Nanobody design against a DUF3572 family protein

The surface this nanobody covers is a helical face where hydrophobic side chains lie among polar and charged ones. It belongs to a DUF3572 family protein from Alphaproteobacteria, and the sequence shown may be one domain of that protein. All structures here are computer models, and every effect on binding is a prediction from them, with nothing measured.

Target sequence: MVSSFCAYSLIFFQGLISRMTQGSIKNSDEAETLALEVLQFVLADEVLQGRFMSITGITPIDFRQAVHEKEFLGGVLDFLLGNETDLLKFCEEYQIDPEQPSIARRLLPGYTNSD

Starting nanobody: QVQLVESGGGLVQAGGSLRLSCAASGNIPALYEMGWYRQTPGSQRELVATIVMDPGQDAGNTNYVDSVKGRFTISGDNAKNTVYLQMSSLKPEDTAVYYCNLEDIIKLPGRDSNYWGQGTQVTVSS

Here is the predicted structure of the unmutated complex.
Amino acid sequence: MVSSFCAYSLIFFQGLISRMTQGSIKNSDEAETLALEVLQFVLADEVLQGRFMSITGITPIDFRQAVHEKEFLGGVLDFLLGNETDLLKFCEEYQIDPEQPSIARRLLPGYTNSD
Amino acid sequence: QVQLVESGGGLVQAGGSLRLSCAASGNIPALYEMGWYRQTPGSQRELVATIVMDPGQDAGNTNYVDSVKGRFTISGDNAKNTVYLQMSSLKPEDTAVYYCNLEDIIKLPGRDSNYWGQGTQVTVSS
Repeated sequence: MVSSFCAYSLIFFQGLISRMTQGSIKNSDEAETLALEVLQFVLADEVLQGRFMSITGITPIDFRQAVHEKEFLGGVLDFLLGNETDLLKFCEEYQIDPEQPSIARRLLPGYTNSD
Repeated sequence: QVQLVESGGGLVQAGGSLRLSCAASGNIPALYEMGWYRQTPGSQRELVATIVMDPGQDAGNTNYVDSVKGRFTISGDNAKNTVYLQMSSLKPEDTAVYYCNLEDIIKLPGRDSNYWGQGTQVTVSS
């Protein structure tokens, strides 16, 4: 218990503390920045990139305009939030509290998710 | 952390042709635009042509300054992270240092999003 469990608990705890010391996302500008980081994460991985384009229907030619559109960026967050494994991997890589992407989503248009 | 290497410049007679190449290496963004700018002494750098470098696509969106439309063609090779500028019907006013540019389309705060080559001289004699 002491050495192995404590080492595991400490590693998990330090990871959680690091993510929690980042400021909470408070406004749409910060939410857009997070969505852009998510987009970079998605596009850097061929499997994620392919799935993202298949689900969203966006073509690569549209990205220069799309990265400036708040509704598109909300959709990027929806993509991440729809897969817990991808969400946790992103948050670990970018050292972000796993609750921050859902907070960011609420600050961007289209959040009703009525469909 | 992105390095750009231009080639293909030189001296050519008016009416002639040149083909510029620019290869990108290093930590290349997943979504980027490449292009060519030119500069003469005493002037600011002028856009010549750009192309969006889309993964898995044959052609990205291109843009040209009016003075080169119909004479210059930009194209890309995504597999080599390389852009080309085919210059035809060259005029003495096309004489300039041509710079390659790479712009990360995802612009995050606190990060460089633009990278420049050292430039290659193009001289068009009358």

Numbering is sequential along each chain, without an antibody numbering scheme. At the outset, the binder's CDR1 touches target Leu43, Phe63 and Arg64, its CDR2 rests on Pro60, and its CDR3 reaches from Arg64 and Val67 across to Leu36 and Thr33. Each trial makes one or more replacements in the template, meaning the best design so far, and is compared with it.

Trial 1 makes the replacement D54L in CDR2, and predicted affinity rises sharply. The binder's Asp54 touches only target Pro60, whereas leucine reaches Leu43, Gln49, Met53 and Pro60. A nonpolar side chain probably suits this largely hydrophobic patch better than a carboxylate, which is costly to strip of water. Nearby, binder Val52 gains contact with Pro60, and the Pro55 backbone and Gln57 form hydrogen bonds to target Gln49. This design becomes the template.

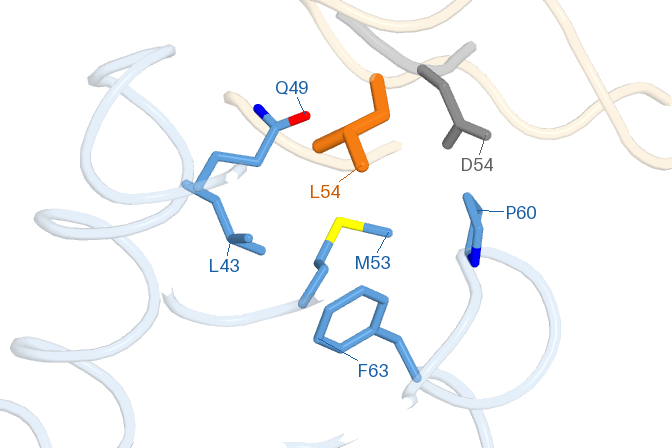
D54L near target Leu43, Gln49, Met53 and Pro60, with the old binder laid onto the new pose, the old side chain gray, the new one orange and target residues blue. These views use one predicted model apiece and draw its polar contacts as dashes; the text goes by what most predictions agree on, which may be fewer bonds.

Trial 2, I106T in CDR3, is predicted to impair binding. Isoleucine lies against target Leu36, Leu39 and Gln40, while the smaller, polar threonine misses Leu39. Elsewhere, binder Val52 loses Pro60 and Leu54 trades Met53 for Phe63. New hydrogen bonds from the CDR1 backbone to target Gln40 apparently do not make up for the lost hydrophobic contact. Ile106 stays.

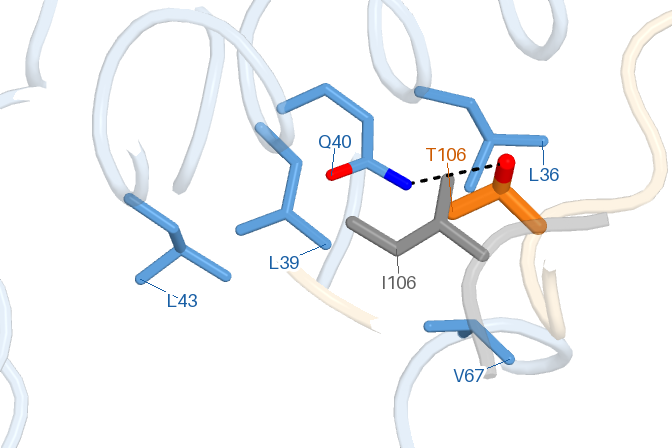
I106T beside target Leu36, Leu39 and Gln40.

With K107Y in CDR3, trial 3 is expected to be a weaker binder. Tyrosine removes the positive charge that lysine holds near target Arg64, makes a hydrogen bond to that arginine and touches His68. These changes look favorable, so the contacts do not explain the result. The template keeps Lys107.

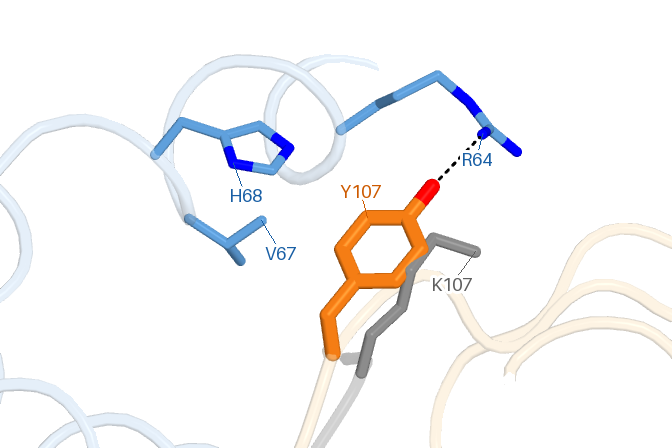
K107Y with target Arg64, Val67 and His68.

Trial 4 combines L31I and E33S in CDR1 with D104G in CDR3, and predicted affinity is about the same. Isoleucine preserves leucine's contacts with target Leu43 and Phe63. Serine offers Arg64 a hydrogen bond in place of glutamate's salt bridge and packing, and binder Ile105 also loses touch with Arg64. Position 104 has no lasting contact in either form. The Glu33 salt bridge seems dispensable in this combination, though opposing effects could be cancelling. None of the three is adopted.

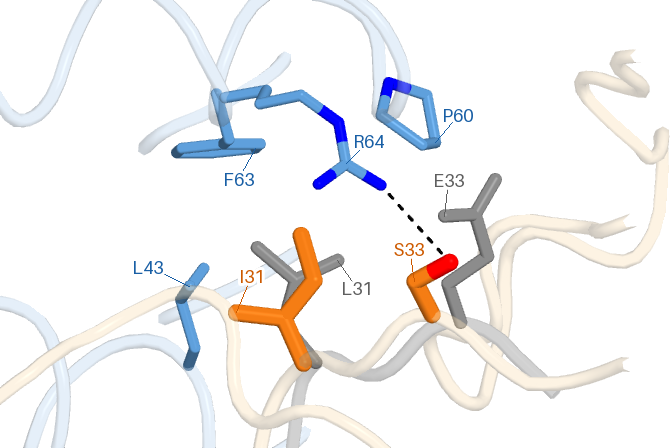
L31I and E33S facing target Leu43, Pro60, Phe63 and Arg64.

In trial 5, L54F lowers predicted affinity. Phenylalanine retains target Gln49, Met53 and Pro60 but exchanges Leu43 for Phe63, and binder Val52 comes away from Pro60. The broad, rigid ring may fit this patch less well than leucine, which would mean that shape matters as well as hydrophobicity. Leu54 remains.

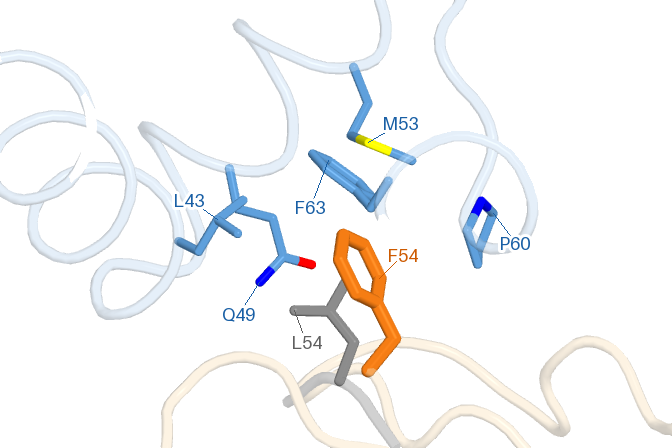
L54F among target Leu43, Gln49, Met53, Pro60 and Phe63.

Trial 6 introduces L31M, with no clear change in predicted affinity. The flexible methionine keeps target Leu43 and Phe63 and adds Pro60, while binder Ala30 gains packing and a backbone hydrogen bond with Gln40. Against this, binder Val52 loses Pro60 and Leu54 loses Met53, so gains in CDR1 may be offset in CDR2. The template is unchanged.

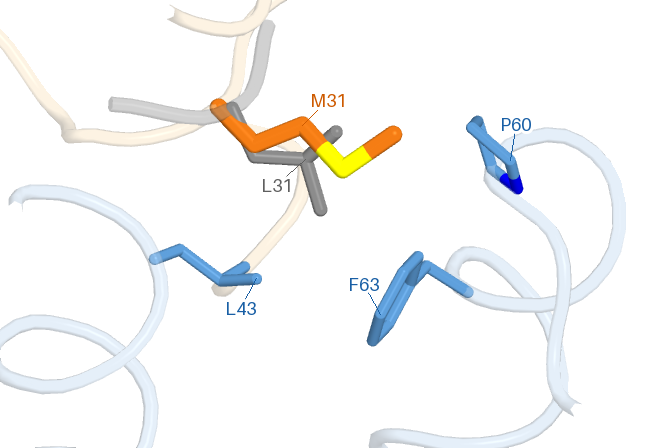
L31M next to target Leu43, Pro60 and Phe63.

Trial 7, D104P, leaves predicted affinity essentially level. Neither aspartate nor proline makes a persistent contact with the target. Proline removes a charge and restricts the backbone, and CDR3 appears to tolerate both changes without benefiting. The replacement is not kept.

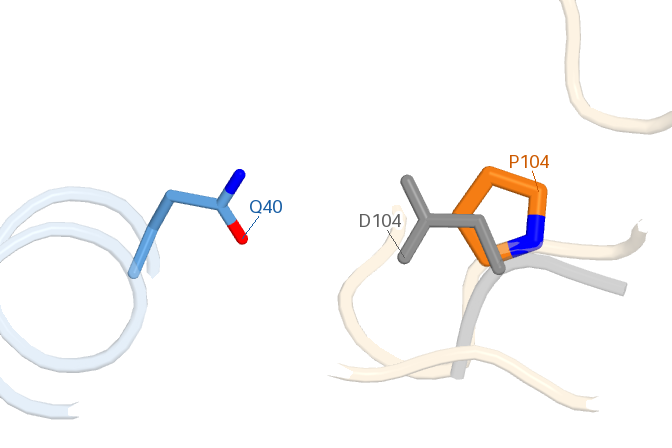
D104P shown with target Gln40.

Trial 8 brings together L54K and P55E in CDR2 and E103F in CDR3, and predicted affinity falls steeply. In the template, Leu54 covers the hydrophobic patch, the Pro55 backbone bonds to target Gln49, and Glu103 forms a salt bridge with Arg64. The variant cannot be placed on the target with confidence, so its contacts are unknown. A charged lysine at the patch is a plausible cause, but the three effects cannot be separated. All are discarded.

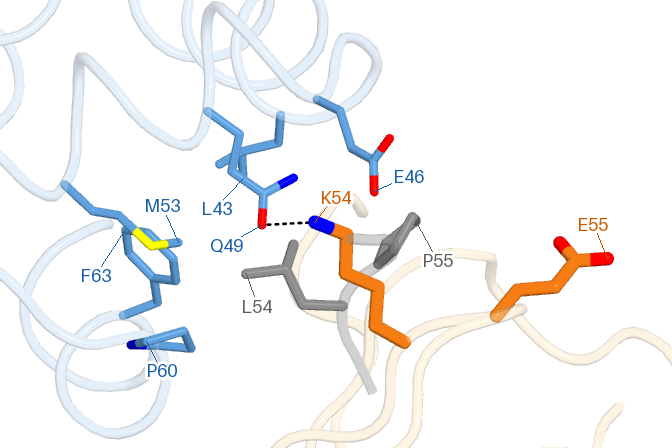
L54K and P55E with target Leu43, Glu46, Gln49, Met53 and Pro60.

Trial 9, P55Y in CDR2, is predicted to improve binding. The backbone hydrogen bond to target Gln49 survives, and tyrosine adds packing against Ala44 and Glu46, which proline does not provide. The ring probably helps by covering more target surface while leaving the existing contacts intact. Tyr55 joins Leu54 in the template.

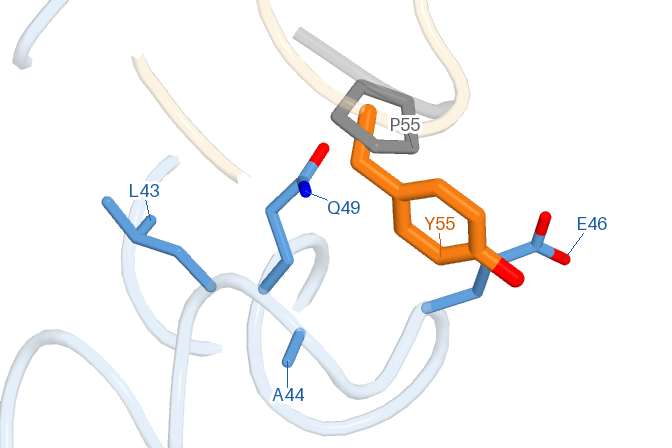
P55Y alongside target Ala44, Glu46 and Gln49.

Trial 10 makes I106V, and predicted affinity holds roughly steady. Valine is a carbon shorter than isoleucine but still meets target Leu36, Leu39 and Gln40. Threonine is about the size of valine and fared worse on an earlier template, which suggests that nonpolar character matters more here than the extra carbon. The template retains Ile106.

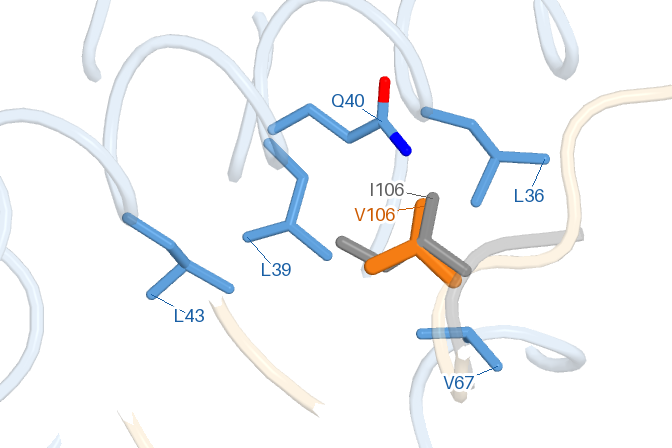
I106V against target Leu36, Leu39 and Gln40.

The replacement in trial 11, K107Q, is predicted to have little effect on binding. Neutral glutamine removes the like-charge pairing with target Arg64 and only grazes that residue. As with tyrosine, relieving the apparent repulsion brings no gain, so it probably costs little to begin with. Lys107 stays.

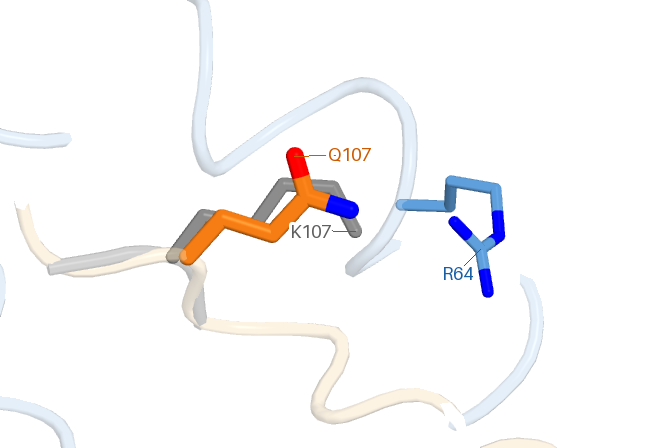
K107Q near target Arg64.

Trial 12 combines P29L and L31I in CDR1 with D58E in CDR2, and is expected to be a stronger binder. Leu29 lies against target Gln40, where proline has no regular contact. Ile31 adds Pro60 to its contacts with Leu43 and Phe63, and the binder's Ala30 backbone gains a hydrogen bond to Gln40. Position 58 makes no stable contact before or after. Binder Glu103 loses its salt bridge to Arg64, and Lys107 is no longer close to that arginine. Closer seating of CDR1 may explain the gain, but no single replacement can be credited. All three enter the template.

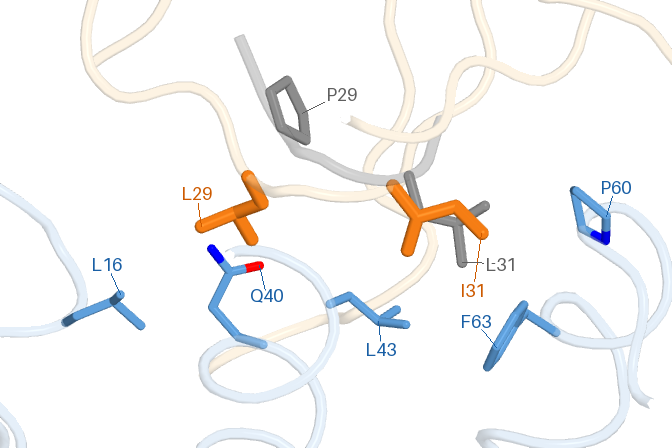
P29L and L31I with target Gln40, Leu43, Pro60 and Phe63.

In trial 13, L54I in CDR2 accompanies I106Y and R111Y in CDR3, and predicted affinity is much lower. Ile54 keeps target Pro60 and adds Phe63, but gives up Leu43, Gln49 and Met53. Tyr106 preserves isoleucine's contacts and adds a hydrogen bond to Gln40, while Tyr111 touches Gln14, where arginine had no steady partner. The binder shifts, bringing CDR3 against target His68 as binder Val52 leaves Pro60 and Pro109 leaves Thr33. Poorer coverage at position 54 or the bulk of Tyr106 could each contribute. The set is dropped.

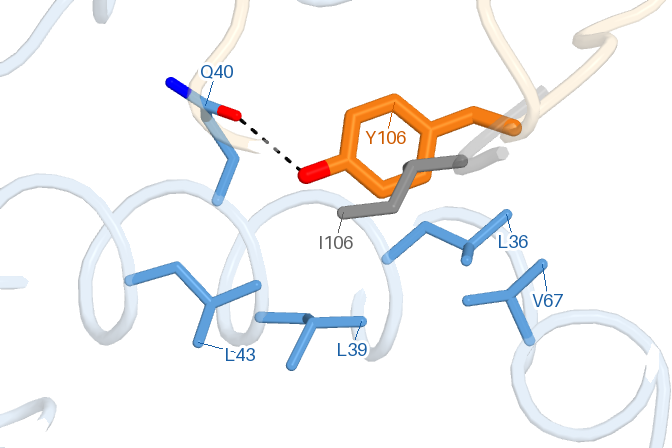
I106Y beside target Leu36, Leu39, Gln40 and Val67.

Trial 14, L54T, is predicted to weaken binding. Threonine touches only target Pro60, like the original aspartate, and loses Leu43, Gln49 and Met53. Removing aspartate's charge therefore seems insufficient: the side chain probably also needs leucine's nonpolar reach. Leu54 is retained.

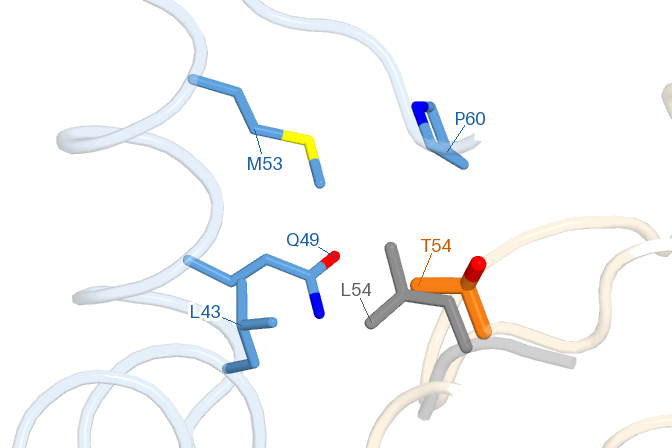
L54T with target Leu43, Gln49, Met53 and Pro60.

Trial 15 repeats K107Y on the present template, and predicted affinity barely moves. Lysine now only brushes target Leu36, whereas tyrosine lies against Leu36, Val67 and His68. The contrast with trial 3 suggests that the effect depends on the rest of the binder, but in neither setting do the added contacts bring a gain. The template keeps lysine.

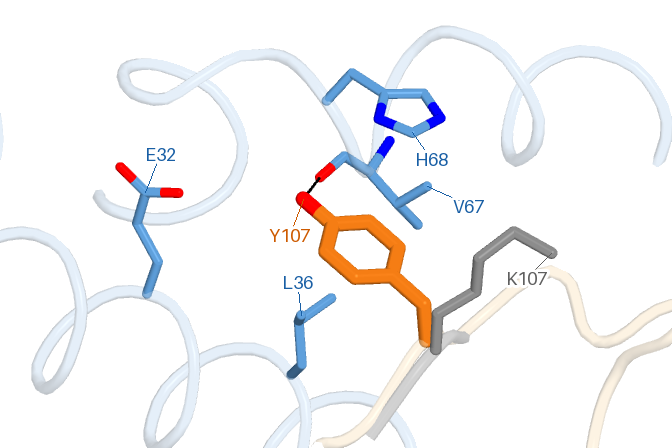
K107Y near target Leu36, Val67 and His68.

With Y55W, trial 16 is expected to bind about as well as the template. Tryptophan maintains the packing on target Ala44 and Glu46 and the backbone bond to Gln49, and extends to Asp45. Binder Asn27 also picks up target Ile11. Tyrosine may already cover the useful surface, leaving little for a larger ring to add. Tyr55 remains.

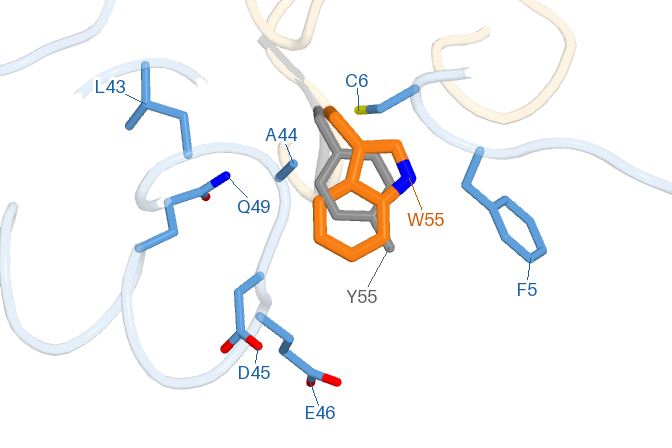
Y55W over target Ala44, Asp45, Glu46 and Gln49.

Trial 17 makes Q57T in CDR2, and predicted affinity is much the same. The shorter threonine scarcely reaches target Gln49, so glutamine's hydrogen bond disappears, and binder Leu54 loses Met53. Neither contact seems essential here, perhaps in part because water can satisfy an exposed amide. Gln57 stays.

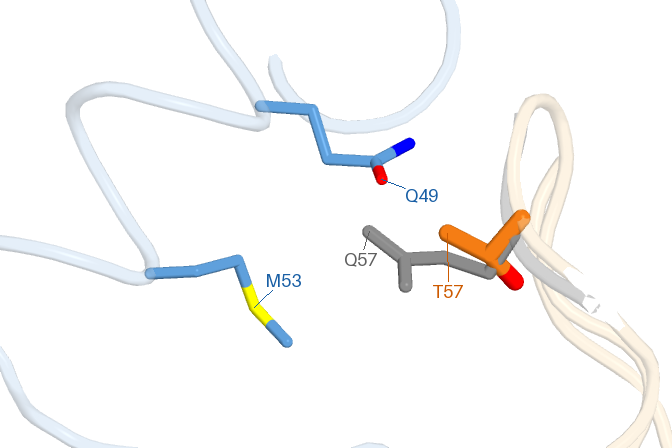
Q57T with target Gln49 and Met53.

Trial 18 applies L54F, Y55N and Q57S together, and predicted affinity falls. Phe54 this time touches the same target residues as leucine. Asn55 keeps the backbone bond to Gln49 but loses Ala44 and Glu46, and Ser57 has no lasting contact. The pose changes, separating binder Ala30 from Ala44, Ile31 from Leu43 and Val52 from Pro60. The result agrees with the earlier preferences for leucine at 54 and a ring at 55, without showing how much each matters. None is carried forward.

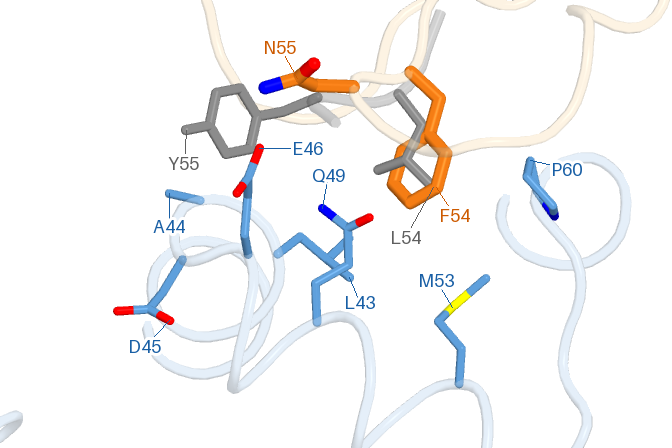
L54F and Y55N near target Leu43, Ala44, Glu46, Gln49, Met53 and Pro60.

The best design overall is the template from trial 12, carrying P29L, L31I, D54L, P55Y and D58E. Its modelled interface is confident, and its predicted affinity is far higher than that of the starting nanobody.

Final nanobody: QVQLVESGGGLVQAGGSLRLSCAASGNILAIYEMGWYRQTPGSQRELVATIVMLYGQEAGNTNYVDSVKGRFTISGDNAKNTVYLQMSSLKPEDTAVYYCNLEDIIKLPGRDSNYWGQGTQVTVSS

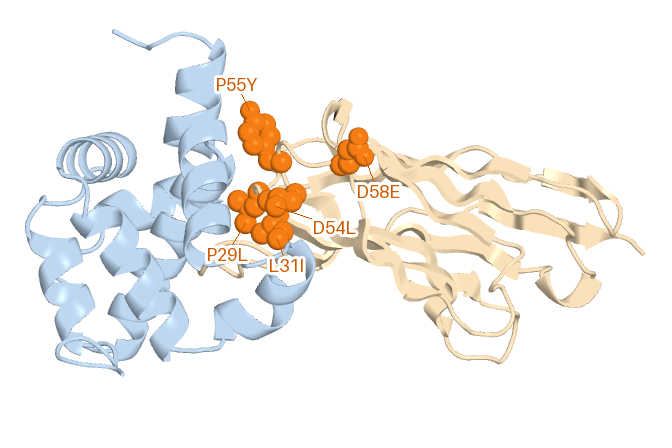
The whole final complex, with the target pale blue, the binder pale orange and the side chains that differ from the start as orange spheres.

The predictions favor a binder that covers the target's hydrophobic patches with well-fitting side chains. The clearest preference is leucine at binder position 54, against target Leu43, Gln49, Met53 and Pro60. Next to it, position 55 favors tyrosine or tryptophan over Ala44 and Glu46, with its backbone bonded to Gln49. Position 106 suits isoleucine or valine against Leu36, Leu39 and Gln40. In CDR1, position 31 accepts leucine, isoleucine or methionine against Leu43 and Phe63, and Leu29 with Ile31 is favored as part of a set that includes Glu58. Binder Glu33, Ile105, Leu108 and Pro109 complete the interface, running from target Arg64 and Val67 to Leu36 and Thr33, though none is tested alone.

The models argue against aspartate, threonine or phenylalanine at 54 and threonine at 106. Lysine and isoleucine at 54, and tyrosine at 106, are suspect, but appear only in combinations. Replacements at 57, 104 and 107 bring no predicted gain, and neither an extra hydrogen bond nor relief of a like-charge pairing reliably raises predicted affinity on this surface.